The starting design, a 63-residue minibinder, laid two helices and an N-terminal loop across the strands and adjoining loops of a DUF3261 domain-containing protein from Microbulbifer.

Target sequence: MFGRLSACLWLLLLAGCSTQPQSQPQLRPLAPLLDGEPRQLTQHIVVQYRGEQRDLIGASLLAPEQLQVSLLTPQGVSLLDIHYDGREVTAQQHLGRSRQIPPRALLADMQLVYWPLEMLQRSLPAPWQLRESRAENTRLRQLFLRGTLYTEVRYSTVDIWRADVQLEQKVLDYGLSIRNL

Starting binder: QRELGDFEFEEEDFEEAKKASKKAFRLFKKELKKAPTPEERRKLFQGYLNMLRFFLRFLRASQ

Co-folded model of the target and the binder:
């Protein structure tokens, strides 16, 4: 949301809404795009939320100039298409029934999983703190907000790009199981 | 249209999705190495998605 649209949201909030723009819920800043060779990911993603489980297929292009993410049903129906150019996030949702998936939150989780630790740490202001620990064959990332565990990411191996990944968001209480196809 | 049926993902569906993605991924990877511009990469990714959708639907229809 750049420039004009932000101003419109500001005016609506000032006109008696109980919410101020600078108190918007807890959006993490997105990190810059990754340099280097373009990457492509195709993934089986299992979302666990409120006792329900849903299977998705994720397809992503990671390039220095753009990040594209598409979510599909296992039957090949498009649900969400996201484009991020390092500044703006644009998205098309193809879900009808208020099943909206928050595009910026999805990108933030993807970056938490795949971006280099130092890049994420430079992008996260206080009161966010990101920690990574390694065991012999595994990796763990823990994101804290004011000292409280906010998201935990477990990797089945130390190679981030090959690992099976379990992400648990402790505040919104959802989980993602991610496997490369 | 909005009723997509179940989002259930049986073990058999997982293996078929894996096969479909490998076919589409192989073709996309080959062409991606040749694509020097952002617009060409965007087009290739869209082509990859279309191919992936086709394979997933075809496997379901053949069952």
């Amino acid at each position: 949301m750049f420039g004009r649209l932000s101003a419109c949201l500001w005016l609506l909030l000032l006109a008696g809404c109980s919410t101020q723009p600078q108190s918007q819920p807890q959006l993490r800043p997105l990190a810059p795009l990754l340099d280097g060779e373009p990457r492509q990911l195709t993934q089986h993603i299992v979302v666990q939320y409120r006792g329900e489980q849903r299977d998705l297929i994720g397809a992503s292009l990671l390039a220095p100039e753009q990040l594209q993410v598409s979510l599909l049903t296992p039957q090949g129906v498009s649900l969400l298409d996201i484009h991020y150019d390092g500044r703006e996030v644009t998205a098309q949702q193809h879900l009808g029934r208020s099943r909206q998936i928050p595009p910026r939150a999805l990108l933030a989780d993807m970056q938490l999983v795949y971006w280099p630790l130092e890049m994420l740490q430079r992008s996260l202001p206080a009161p966010w703190q990101l920690r990574e620990s390694r065991a012999e064959n595994t990796r763990l990332r823990q994101l804290f907000l004011r000292g409280t565990l906010y998201t935990e990411v477990r990797y089945s191996t130390v190679d981030i790009w090959r690992a099976d990944v379990q992400l648990e968001q402790k505040v919104l209480d959802y989980g993602l199981s991610i496997r490369n196809l | 249209q909005r009723e997509l049926g179940d989002f259930e993902f049986e073990e058999e569906d997982f293996e078929e999705a894996k096969k479909a993605s490998k076919k589409a991924f192989r073709l996309f990877k080959k062409e991606l190495k040749k694509a020097p511009t952002p617009e060409e990469r965007r087009k290739l990714f869209q082509g990859y998605l279309n191919m992936l959708r086709f394979f997933l639907r075809f496997l379901r229809a053949s069952q």

The binder's loop and first helix met target His44, Gln40 and Leu181, while its second helix stretched from target Glu65 to Gln75. All structures and effects on binding were computed from a model's assessment of the interface, not measured. Residues below belong to the binder unless assigned to the target.

The first candidate, p.Phe25Lys, replaced a first-helix ring lying against target Gln40. Predicted binding improved, and it became the incumbent, the best design so far. Lys25 kept that contact and hydrogen-bonded to the backbone of target Leu181, suggesting that this site suited a long side chain with a donor at its tip.

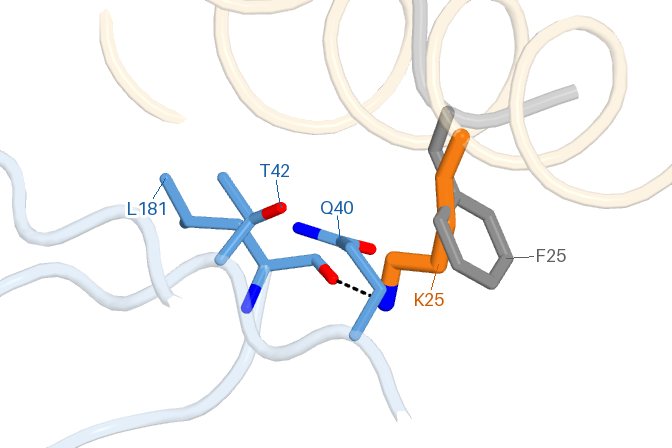
p.Phe25Lys beside target Gln40, Thr42 and Leu181, with the old side chain gray, the new one orange and target residues blue. In every panel, a dashed line is a polar contact in that particular model; the discussion ignores those that don't recur across predictions.

The loop mutation p.Asp6Asn altered a residue with no consistent partner. Predicted binding was unchanged, and the incumbent stayed. Asn6 formed a backbone hydrogen bond with target Gln75, which apparently added little.

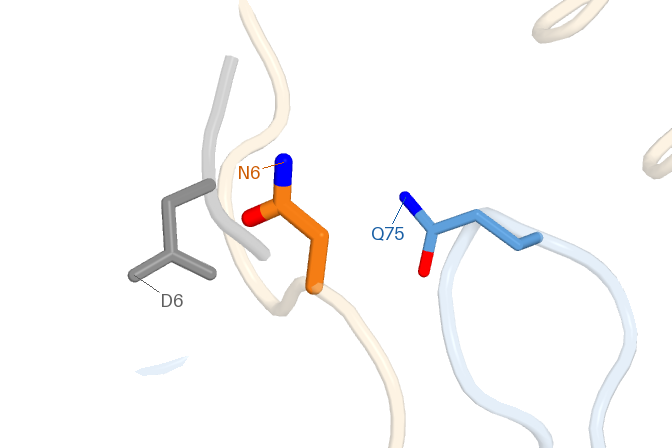
p.Asp6Asn near target Gln75, with the old binder overlaid on the new pose.

In the second helix, p.Leu49Val + p.Leu52Ile + p.Leu56Phe changed leucines that respectively touched target Ser70, grazed target Thr42, Ile57 and Ala59, and met target Ile57, Gln75 and Gly76. The set made no appreciable difference to predicted binding and was dropped. Val49 retained its partner, Ile52 remained peripheral, and Phe56 met target Ile57 and Pro74, consistent with some tolerance for different hydrophobic shapes.

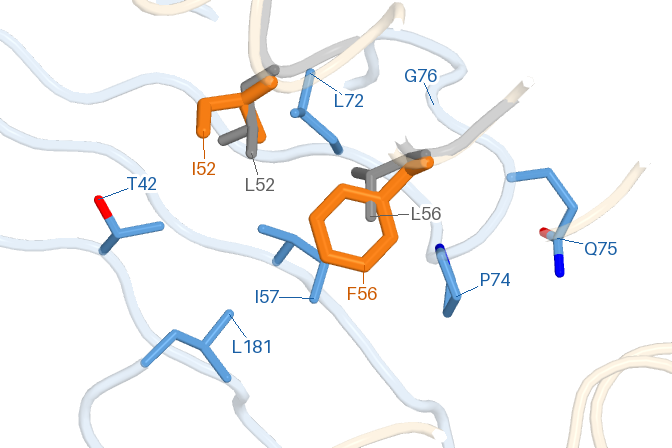
p.Leu52Ile + p.Leu56Phe among target Thr42, Ile57, Leu72 and Pro74.

Candidate p.Phe9Trp + p.Leu52Tyr + p.Leu56Ala revisited two of those leucines along with loop residue Phe9, which contacted target His44, Ile57 and Pro74 and made a backbone hydrogen bond with target Asp55. Predicted binding was reduced. Trp9 lay against target Asp55, Thr73 and Pro74 without that bond, Tyr52 bonded to the backbone of target Pro74, and Ala56 reached only target Gln75. Poorer fit at positions 9 and 56 may have outweighed the tyrosine's new bond.

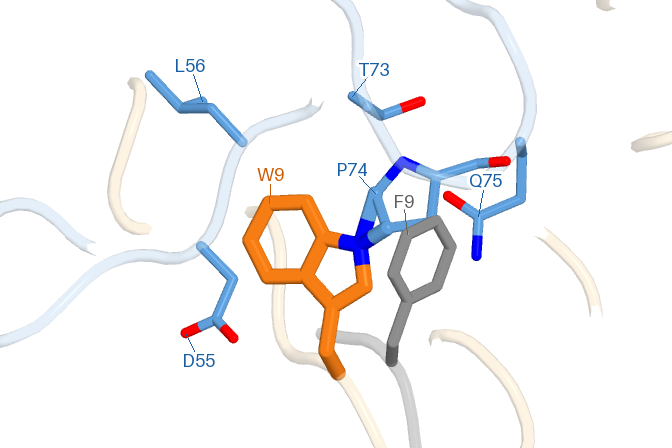
p.Phe9Trp near target Asp55, Thr73 and Pro74, with the old binder overlaid on the new pose.

In p.Phe7Tyr + p.Glu8Lys + p.Phe28Leu, the original loop residues respectively touched target Gln75 and brushed target Asp55, while first-helix Phe28 met target Gln40 and Leu61. The combination was expected to help and became the incumbent. Tyr7 added target Pro74, Lys8 skimmed target Gln53 and Asp55, and Leu28 kept only target Gln40. Reversing a negative charge near the aspartate plausibly helped, although no mutation was tested alone.

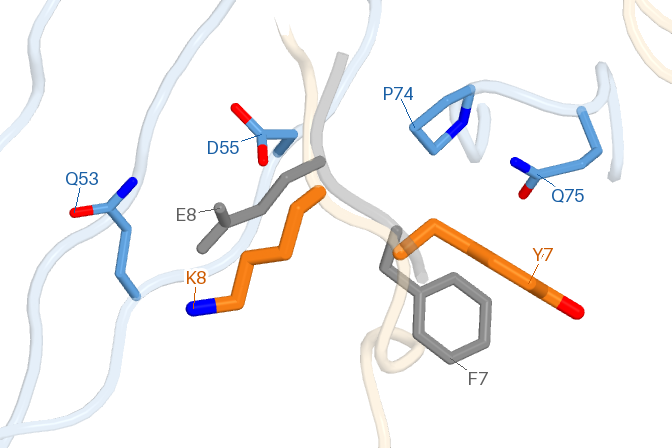
p.Phe7Tyr + p.Glu8Lys beside target Gln53, Asp55, Pro74 and Gln75.

Next, p.Glu3Asp + p.Phe9Val + p.Lys25Ile changed an unengaged loop residue, the ring between target His44 and Pro74, and the lysine bonded to target Leu181. Predicted binding fell. Asp3 gained a salt bridge with target Arg99, but Val9 lost target His44 and Ile57, and Ile25 met target Thr42 and Leu181 without a hydrogen bond. Either loss could have contributed.

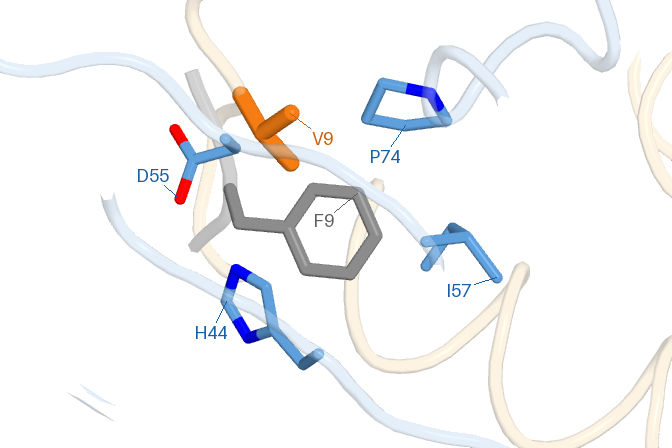
p.Phe9Val among target His44, Asp55, Ile57 and Pro74.

Candidate p.Leu4Ile + p.Lys25Asp + p.Leu28Gln altered a free loop residue and two first-helix neighbors of target Gln40. It was expected to hurt binding. Ile4 stayed unengaged, and Asp25 and Gln28 both hydrogen-bonded to target Gln40, but the bond to target Leu181 disappeared. Surface hydrogen bonds compete with water and may have repaid little of the lost packing.

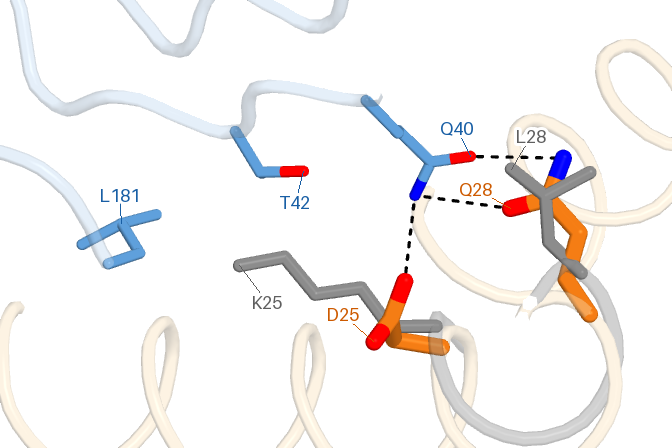
p.Lys25Asp + p.Leu28Gln beside target Gln40, Thr42 and Leu181.

The second-helix set p.Pro38Ser + p.Arg41Lys + p.Arg53Lys replaced a proline adjoining target Glu65 and Gln66, an arginine salt-bridged to target Glu65, and another against target Leu72 and Gly76. Predicted binding improved, and all three were carried forward. Ser38 and Lys41 preserved their predecessors' contacts, while Lys53 kept target Leu72 and hydrogen-bonded to target Ser78. Elsewhere, Leu32, Lys33 and Arg42 gained target Pro38, Glu37 and Gln68, respectively, so the benefit may have come from closer overall seating.

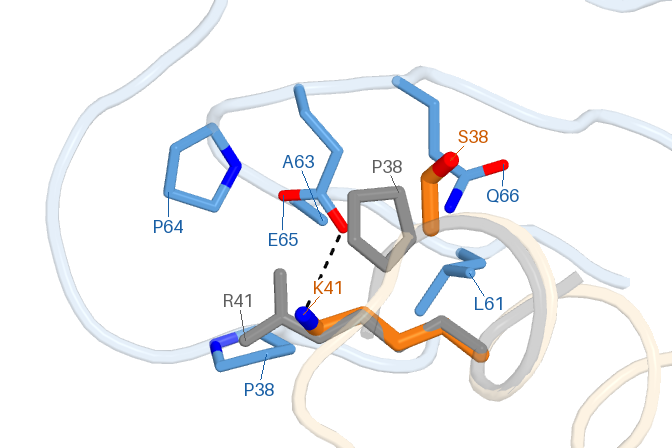
p.Pro38Ser + p.Arg41Lys near target Pro38, Glu65 and Gln66.

With p.Leu4Tyr + p.Ala17Asn + p.Lys41Glu, the changes fell on the free loop leucine, a first-helix alanine against target Leu181, and the lysine paired with target Glu65. Predicted binding was sharply reduced. The binder could not be placed reliably, leaving its contacts unknown. Repulsion between Glu41 and target Glu65 was one possible cause, crowding at position 17 another.

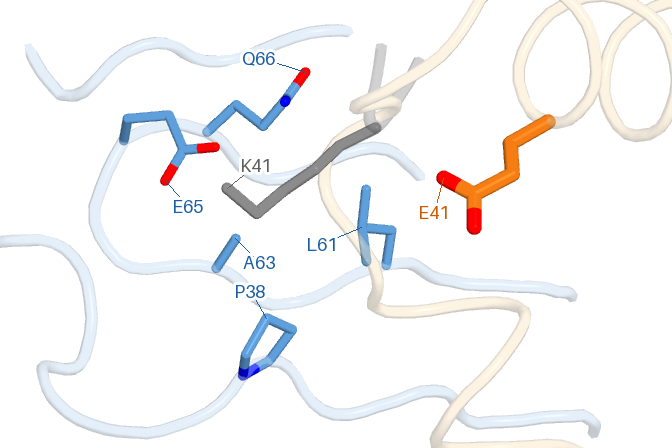
p.Lys41Glu near target Pro38 and Glu65, with the variant overlaid on the earlier design's pose.

On its own, p.Phe9Val removed the ring contacting target His44, Asp55, Ile57 and Pro74. The reduction in predicted binding was large. Val9 kept the backbone hydrogen bond but lost target Ile57, while Ala17 and Tyr48 parted from target Leu181 and Gln40, respectively. Short, beta-branched valine probably filled the site poorly, loosening the interface elsewhere.

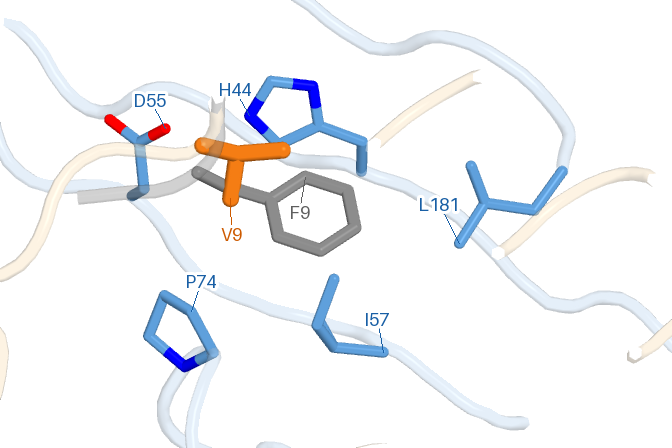
p.Phe9Val with target His44, Asp55, Ile57, Pro74 and Leu181.

Candidate p.Phe9Leu replaced the same ring in the same site. Predicted binding held level, and Phe9 was retained. Leu9 had the same partners as valine, so losing target Ile57 could not alone explain valine's penalty. Leucine's greater reach may have kept the surrounding interface in place.

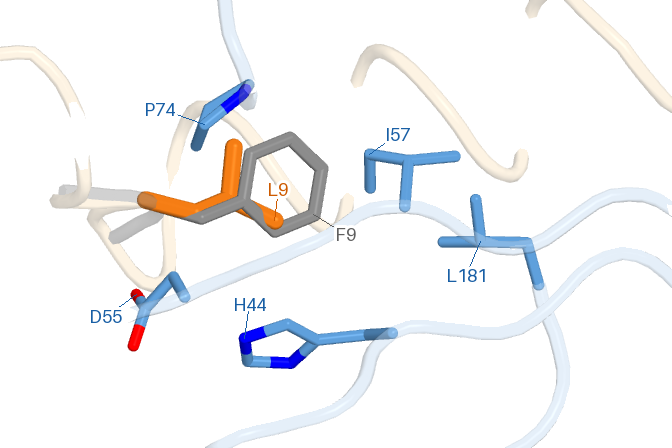
p.Phe9Leu with target His44, Asp55, Ile57 and Pro74.

Another substitution there, p.Phe9Met, exchanged the ring for a flexible chain. Predicted binding was again unchanged, leaving the incumbent in place. Met9 reproduced all the phenylalanine's contacts, suggesting that hydrophobic bulk mattered more than aromaticity.

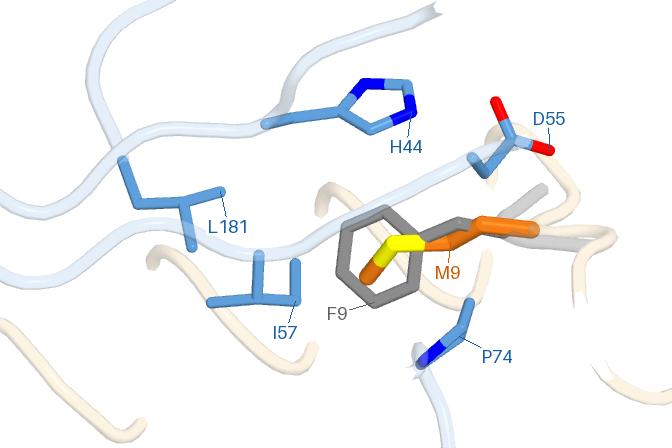
p.Phe9Met with target His44, Asp55, Ile57 and Pro74.

In p.Arg2Glu + p.Phe9Val + p.Phe54Ala, that ring changed alongside loop and second-helix residues lacking stable target contacts. The set was expected to hurt. Glu2 and Ala54 remained unengaged, and Val9 touched only target Asp55 and Pro74, without its backbone bond. Given its effect alone, valine was the likeliest cause.

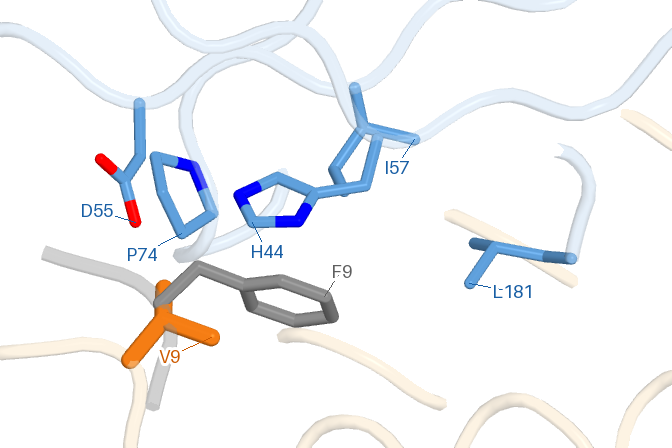
p.Phe9Val beside target His44, Asp55, Ile57 and Pro74.

The first-helix candidate p.Glu11Tyr + p.Phe14Trp + p.Leu32Phe replaced a glutamate salt-bridged to target Arg179, a ring against target His44, Arg179, Asn180 and Leu181, and a leucine touching target Pro38 and Leu61. Predicted binding dropped steeply. Tyr11 found no lasting partner, Trp14 kept target His44 but otherwise met target Asp55 and Ile57, and Phe32 retained only target Leu61. A weaker hold on the target's C-terminal residues probably contributed.

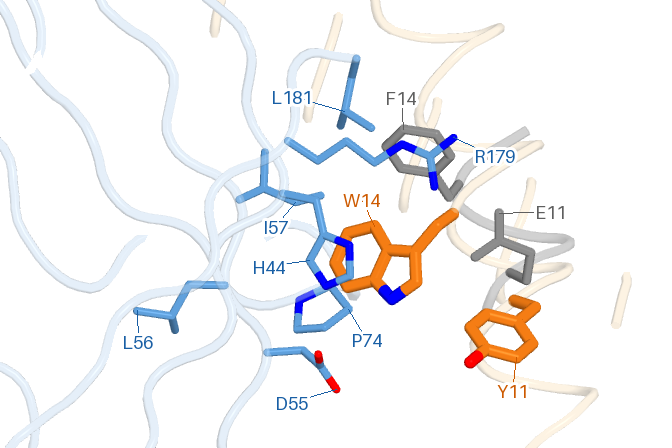
p.Glu11Tyr + p.Phe14Trp among target His44, Asp55, Ile57, Arg179 and Leu181.

Candidate p.Asp6Glu + p.Phe45Met + p.Lys53Arg altered Asp6, by then backbone-bonded to target Gln75, a second-helix ring covering target Ala59, Ser60, Leu61 and Gln68, and the lysine bonded to target Ser78. It was expected to hurt binding greatly. The binder shifted, Glu6 disengaged, Met45 kept only target Leu61, and Arg53 kept only target Leu72. Because earlier incumbents had carried Arg53, loss of the broad ring seemed the likelier cause, though it was not isolated.

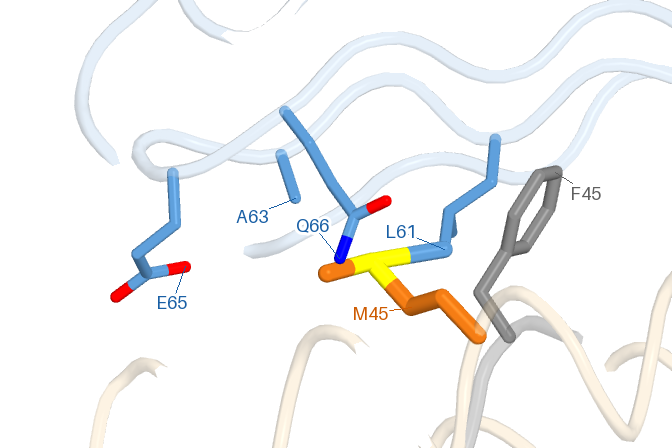
p.Phe45Met near target Leu61, Ala63, Glu65 and Gln66, with the old binder overlaid on the new pose.

The best design overall carried p.Phe7Tyr + p.Glu8Lys + p.Phe25Lys + p.Phe28Leu + p.Pro38Ser + p.Arg41Lys + p.Arg53Lys. Its interface was confidently modelled, and its predicted binding was greatly improved over the start.

Final binder: QRELGDYKFEEEDFEEAKKASKKAKRLLKKELKKAPTSEEKRKLFQGYLNMLKFFLRFLRASQ

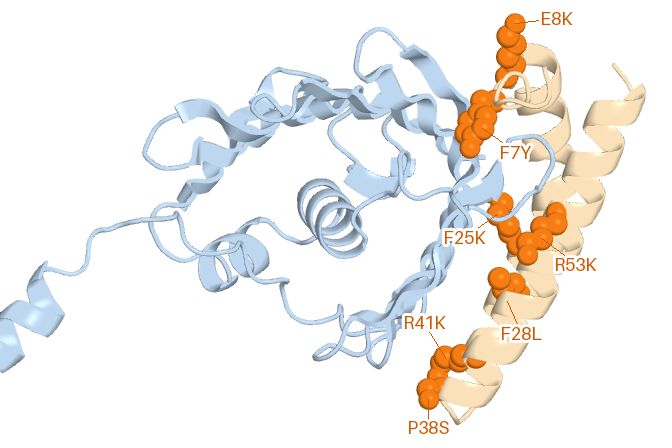
The final complex, with the target pale blue, the binder pale orange and side chains differing from the start as orange spheres.

Against this target, the predictions favored hydrophobic anchors bordered by polar contacts. Single mutations supported phenylalanine, leucine or methionine at binder position 9, between target His44 and Pro74, and lysine at 25, reaching the backbone of target Leu181. Combined mutations gave less direct support to Phe14 against the target's C-terminus, Phe45 over its strands, salt bridges from Glu11 to target Arg179 and from Lys41 to target Glu65, and Lys53 beside target Ser78. Tyr7, Lys8, Leu28 and Ser38 were favored only as members of groups, while positions 49, 52 and 56 accepted a set of hydrophobic swaps. The predictions argued most clearly against valine at 9 and, more tentatively, against tryptophan at 9 or 14, losing the donor at 25, an acid at 41, or smaller side chains at 45 and 56.